# Redesigning a minibinder for chorismate lyase

The target is chorismate lyase from Neisseriaceae.

Target sequence: MTESAQWHKHLPSAWVHENPALAALMQAESLTAALKALAAPFSVRLLHLGAVAWQPHEAGFIELAAATPLHGREVLLCLDDVPVVWARSVCAAASPQWRDLLDCGTQPLGARLFGHDLPLQRTAFEYAPIANPQPGAAETVWMRRSAFDWQGEKLYLGEAFLPALAGFLTSSQSV

Starting binder: SRLSKEEKEELKKEEEAEYRYMSSILEEAYEKGQIDEEEYEELVQLLASAYWNAILEIRRASR

Modelled complex:
Amino acid sequence: MTESAQWHKHLPSAWVHENPALAALMQAESLTAALKALAAPFSVRLLHLGAVAWQPHEAGFIELAAATPLHGREVLLCLDDVPVVWARSVCAAASPQWRDLLDCGTQPLGARLFGHDLPLQRTAFEYAPIANPQPGAAETVWMRRSAFDWQGEKLYLGEAFLPALAGFLTSSQSV
Amino acid sequence: SRLSKEEKEELKKEEEAEYRYMSSILEEAYEKGQIDEEEYEELVQLLASAYWNAILEIRRASR
């Protein structure tokens, strides 16, 4: 009998010991800023903007009714044109404040969230292993989730860390 | 940059060695019951972040 996937407040300590660079990046407040700090060119590839369906874990996390119409933004964050993070932002379709912020095309959402004097509060990160959301992928990846609260209106943000990311964090070694 | 690539690689190796040493000290303290699981998990995460921030400083040659 298989239990449902559980969201954790912390990445597993044994995994962190073996993957300190990834763990540090996965704990960064602004993932966009953390990726831009790496040497490779950063870019955003827009996958979808508009109406979205709920994913299984989202409704309970931001406390919206399962039938609530949603507006969402799905992107790939890329280094050197290689996807390294899959990101999904979701709000109620009736939330004009969040819709205006999400309508940023390929601009980094983080720049809008943190670059303005907005009265935002953010939940602590939670982490879970999920199936890689990219088409045709078979492996499990780490996903983190959090929610922003803007005067009682919530934005869900889910970020899956894709396998190629590790290669951009590895230190070079002499042969 | 202000440091050669070889100097940067040596500094990164030193940071990794320090990280591994500190990780072993932290794990020993937890195994001996000197810190509880919540403290251990928090310190493990802080140590990883400190390590990576040091690596980023070396990459920027801003040491």

Nothing here was measured in a lab: all structures and binding effects are computational predictions.

## Candidate 1

What would you expect from E41→K + Y51→V + R59→Q in the binder?

Result: A large predicted decline. The starting design remains the baseline, the best design so far.

In that design, binder E41 rests against target H10, Y51 covers target P20, and R59 grazes target L38 and residues 168–170. The variant cannot be placed reliably on the target. Valine may be too short to cover the proline, but the three replacements cannot be judged separately.

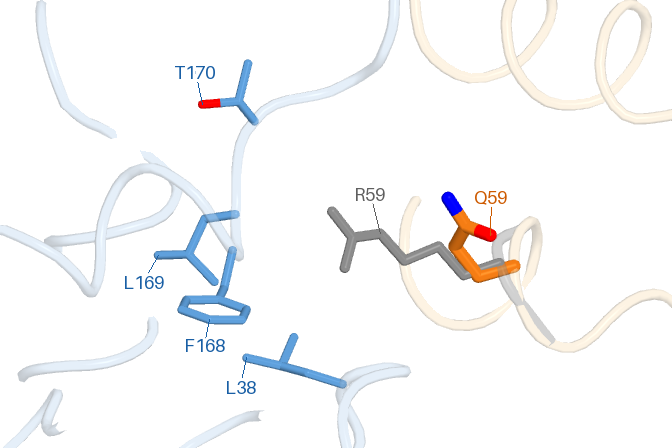
R59→Q overlaid on the baseline pose near target L38, F168, L169 and T170, with the old side chain gray, the new one orange and target residues blue. Throughout, dashed lines are the polar contacts of just the one model drawn; only those that persist from model to model count as bonds in the text.

## Candidate 2

What is the predicted effect of E42→A + V44→R + A48→R?

Result: Decline, and a steep one.

Binder V44 normally nestles against target S13, V16 and H17, and A48 against target P20, while E42 only brushes target H10. No dependable complex emerges for the variant. Two long, charged arginines probably fit poorly where small nonpolar side chains sat.

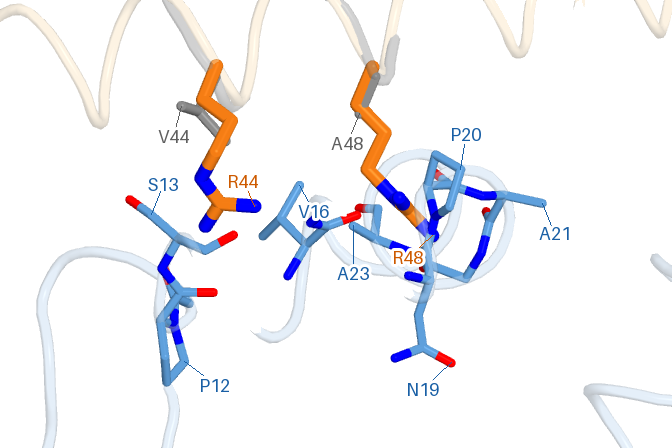
V44→R and A48→R overlaid on the baseline pose, near target S13, V16, H17 and P20.

## Candidate 3

Is K12→L + E38→A + V44→K worth making for tighter binding?

Result: No, it is predicted to bind far worse.

In the baseline, binder K12 lies against target S171 and E38 skims target H10. The variant's placement is uncertain. A long, charged residue again replaces V44, which makes that position a suspect, though it has not changed alone.

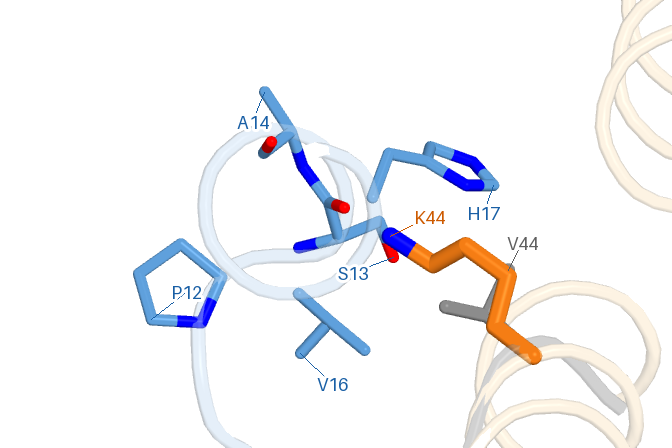
V44→K overlaid on the baseline pose, near target S13, V16 and H17.

## Candidate 4

How would you expect binding to respond to K12→E + Y40→Q?

Result: A predicted improvement. Both replacements enter the baseline.

On binder helix 2, Q40 keeps the tyrosine's contact with target S13 but gives up its hydrogen bond to target H17. The neighboring E41 backbone gains a hydrogen bond to target S13, so the slimmer glutamine may let the helix settle better. On helix 1, E12 touches target S171 more lightly than lysine did. Either replacement could be responsible.

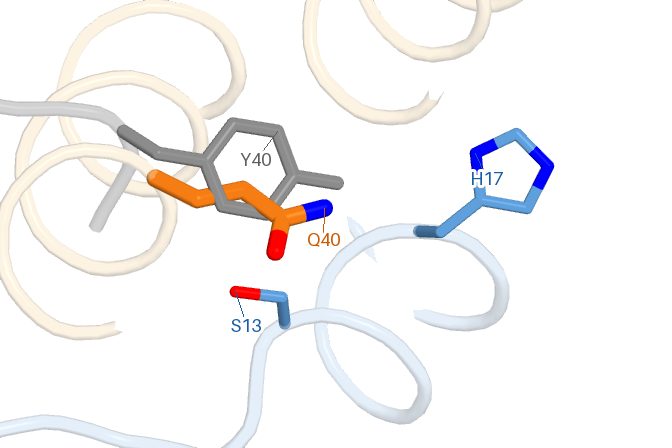
Y40→Q beside target S13 and H17.

## Candidate 5

Which word describes the modelled effect of E42→D + A48→P?

Result: Decline.

Binder D42 trades packing for a hydrogen bond with target H10, and P48 extends the alanine's contact with target P20 to V16, A23 and A24. However, binder Q40 and E41 lose their hold on target S13 and H10. Proline lacks the backbone NH that a helix relies on, so it may distort helix 2.

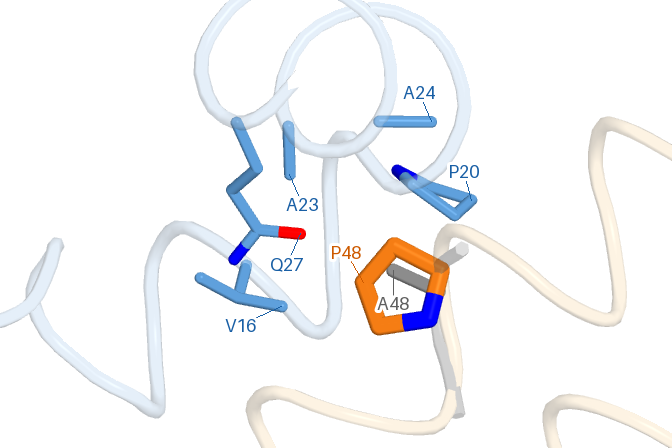
A48→P among target V16, P20, A23, A24 and Q27.

## Candidate 6

Would E9→P + Q40→N + Y51→T be worth synthesizing?

Result: No, its predicted binding is much weaker.

Binder N40 hydrogen-bonds to target S13, but T51 loses target P20 and P9 loses a faint contact with target S172. Binder Y19, R20 and S23 also let go of target H17. Both a proline in helix 1 and the missing ring at position 51 are plausible causes.

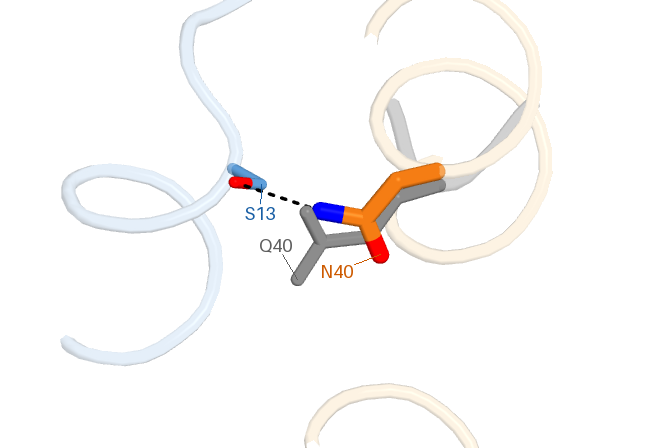
Q40→N beside target S13.

## Candidate 7

What would you anticipate from E12→Y + S49→A + Y51→L?

Result: A large drop in predicted binding.

The baseline's E12 hardly reaches target S171, S49 hydrogen-bonds to target Q27, and Y51 covers target P20. The variant has no trustworthy placement. This is the third losing candidate to remove Y51, which suggests that the target proline prefers a flat aromatic partner.

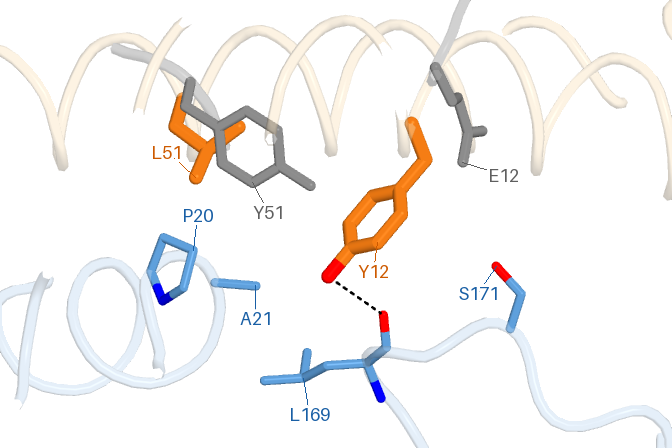
E12→Y and Y51→L with target P20, A21, L169 and S171.

## Candidate 8

What is Q45→Y + L56→Q + R59→H predicted to do to binding?

Result: Decline, by a wide margin.

Binder Q45 lies against target H10 and hydrogen-bonds to target Q27 and the L11 backbone. Binder R59 bonds to the backbone of target L169, while L56 grazes target A37 and L38. Tyrosine may crowd its site and histidine may fall short of the arginine's reach, but there is no reliable complex to check.

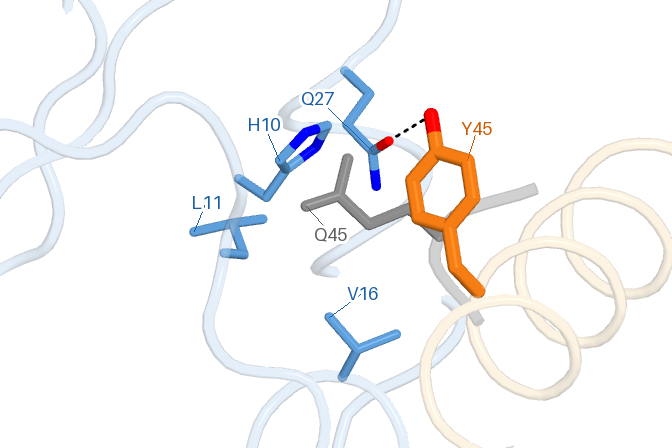
Q45→Y with target H10, L11, V16 and Q27.

## Candidate 9

If tighter binding is the goal, is E10→R + R20→K + S49→V worth making?

Result: Yes, likely, as predicted binding improves. All three join the baseline.

Binder K20 keeps the arginine's hydrogen bond to the target H17 backbone, packs against that residue and adds a salt bridge to target E18. Binder V49 exchanges a hydrogen bond to target Q27 for packing against target A24 and Q27. The charge pairing and the nonpolar contact could both help. Binder position 10 makes no lasting contact before or after.

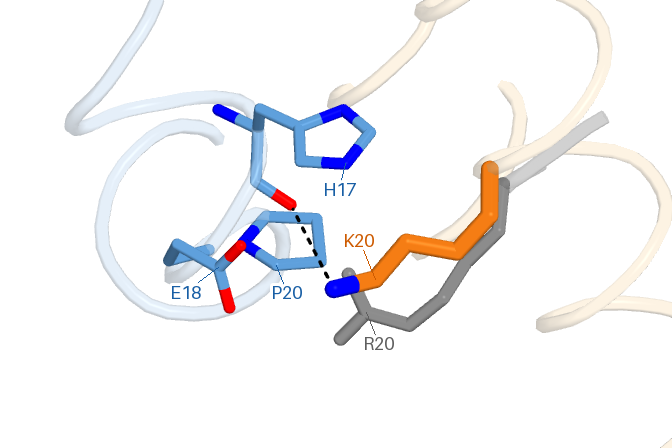
R20→K with target H17, E18 and P20.

## Candidate 10

What outcome would you expect for Y19→W + E42→D + R59→M?

Result: A large computed decline.

Binder W19 still covers target H17 and P20, and D42 hydrogen-bonds to target H10. But K20 loses its contacts with target H17 and E18, perhaps displaced by the larger ring next door. M59 also gives up the arginine's hydrogen bond to target L169.

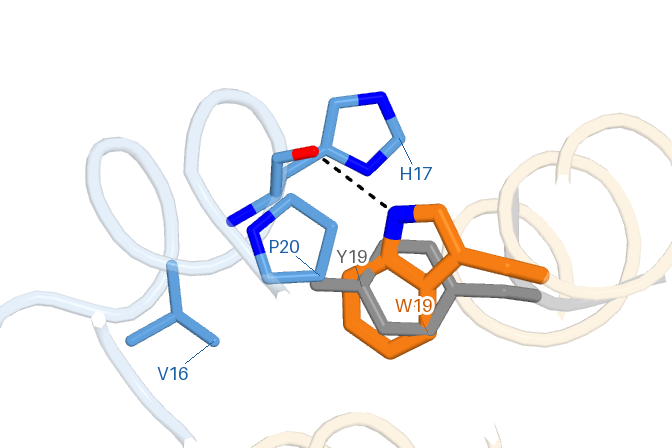
Y19→W with target V16, H17 and P20.

## Candidate 11

What verdict sums up the prediction for E41→R + E42→V + R59→H?

Result: Decline, a severe one.

The baseline's E41 and E42 both lean on target H10, and R59 bonds to the target L169 backbone. The variant finds no convincing placement, possibly because contacts at both ends of helix 2 are disturbed together.

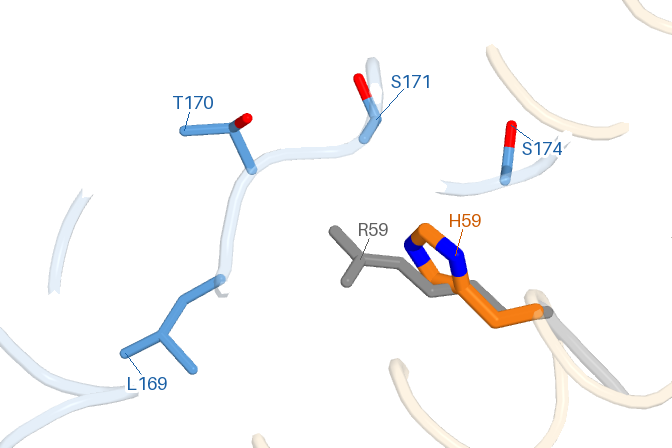
R59→H overlaid on the baseline pose, near target L169, T170, S171 and S174.

## Candidate 12

Does a binder with E18→L + E38→D merit synthesis?

Result: No, it is expected to bind worse.

Binder position 18 has no steady contact in either form. D38 loses a glancing touch on target H10, and binder E42 also comes away from that histidine. These small changes do not clearly explain the result.

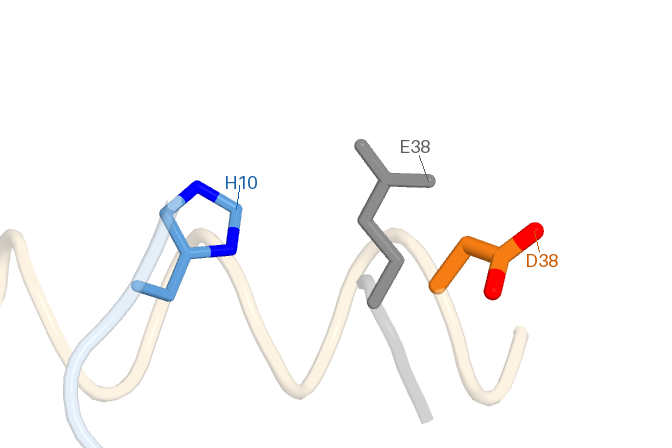
E38→D near target H10.

## Candidate 13

If you tried E38→D + V44→Y, what would you anticipate?

Result: A sharp predicted decline.

Binder Y44 touches target S13, V16 and H17, whereas the baseline's valine touches only V16. Position 38 still just brushes target H10. Meanwhile, binder K20 loses target H17 and E18, suggesting that bulk at position 44 comes at the expense of helix 1 contacts.

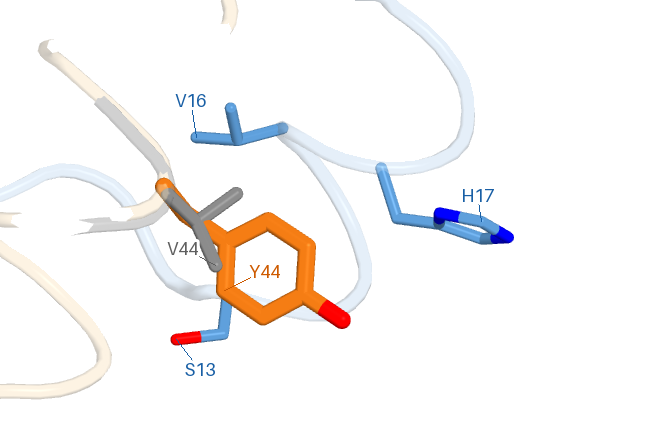
V44→Y with target S13, V16 and H17.

## Candidate 14

What is the computed consequence of S24→Y + E42→R + Q45→H?

Result: Decline, and a large one.

Binder H45 keeps the bond to the target L11 backbone but loses the hydrogen bonds to target Q27. Neither it nor R42 holds target H10. On helix 1, Y24 makes no steady contact, and Y19 and K20 lose target H17. With losses on both helices, no single replacement can be blamed.

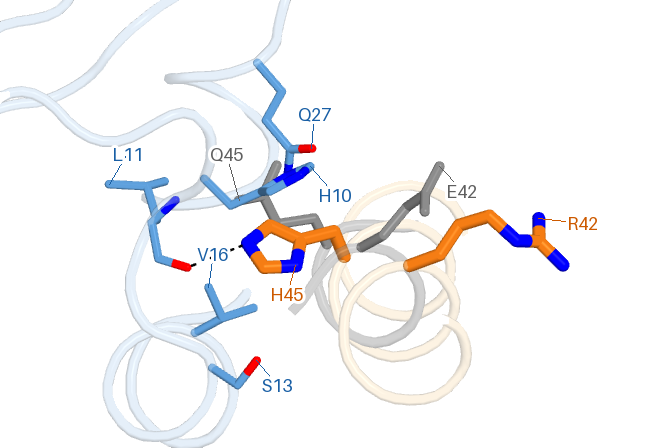
Q45→H and E42→R with target H10, L11, S13, V16 and Q27.

## Candidate 15

Is Y19→F + Q45→S + E57→A worth synthesizing for a tighter grip?

Result: Yes, probably, since modelled binding improves. This becomes the baseline.

Binder F19 loses the tyrosine's hydrogen bond to the target V16 backbone and packs against target V16, H17 and P20. S45 retains only the bond from its own backbone to target Q27, and position 57 stays out of contact. The contacts do not readily explain the gain, although burying fewer polar groups may lower the cost of shedding water.

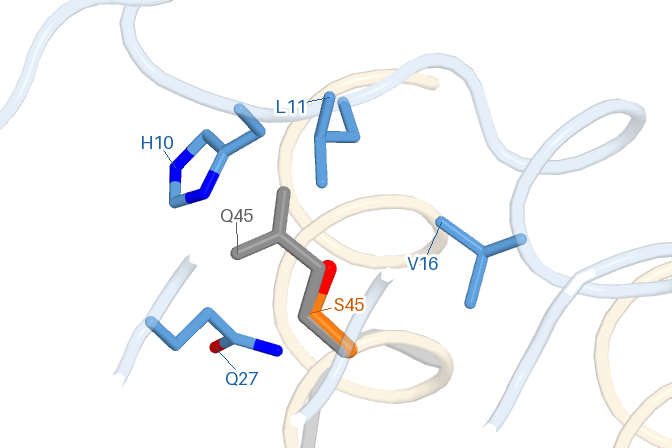
Q45→S with target H10, L11, V16 and Q27.

## Candidate 16

How do you expect K5→P + F19→H + S24→Q to fare?

Result: Predicted binding falls steeply.

Binder H19 keeps target P20 but loses V16 and H17, while P5 and Q24 make no stable contact. Binder K20 loses its bonds to target H17 and E18, as does E41 to target S13. The smaller, more polar ring probably suits this patch less well, and proline may also unsettle helix 1.

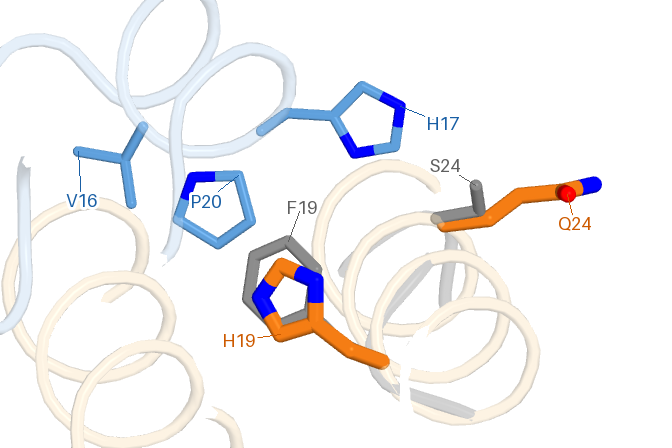
F19→H and S24→Q with target V16, H17 and P20.

## Candidate 17

Which verdict fits the prediction for E12→N + S45→H + V49→T?

Result: Decline.

Binder N12 gains a hydrogen bond to target S171, H45 adds contacts with target H10 and L11, and E38 forms a salt bridge with target K9. Yet T49 only skims target A24 and Q27, where valine packed. Losing that nonpolar contact, or accommodating a ring at position 45, may outweigh the additions.

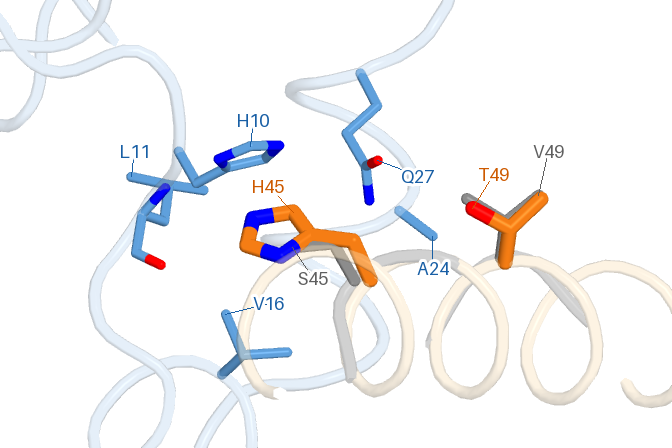
S45→H and V49→T with target H10, L11, V16, A24 and Q27.

## What this target wants

Candidate 15 is the best design, with far better predicted binding than the start. It carries E10→R + K12→E + Y19→F + R20→K + Y40→Q + Q45→S + S49→V + E57→A.

Final binder: SRLSKEEKERLEKEEEAEFKYMSSILEEAYEKGQIDEEEQEELVSLLAVAYWNAILAIRRASR

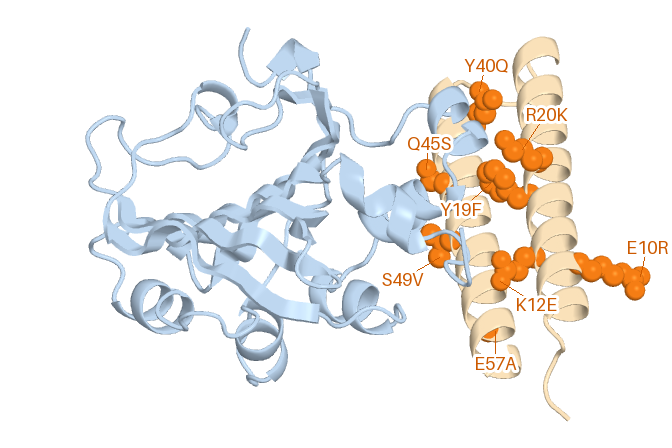
The final complex, with the target pale blue, the binder pale orange and side chains that differ from the start as orange spheres.

Every candidate changes several residues, so preferences at single positions are inferences.

On binder helix 1, the predictions favor phenylalanine at 19 over target V16, H17 and P20, and lysine at 20 to reach the target H17 backbone and E18. Binder S23 adds a hydrogen bond to target H17, and K8 adds one to target S171.

On helix 2, they favor compact side chains in the middle: V44 against target V16, A48 against target P20, and S45 and nonpolar V49 by target Q27. Aromatics follow, with Y51 on target P20 and the never-varied W52 on target A21, A24 and L169. Polar residues hold the ends, with Q40, E41 and E42 at target S13 and H10, and R59 at the target L169 backbone.

The predictions disfavor designs with long or bulky residues at binder positions 44 and 48, rings at 45, tryptophan or histidine at 19, prolines in the helices, or the loss of Y51 or R59. Extra contacts alone are a poor guide, especially when they cost the binder its hold on target H17 and E18.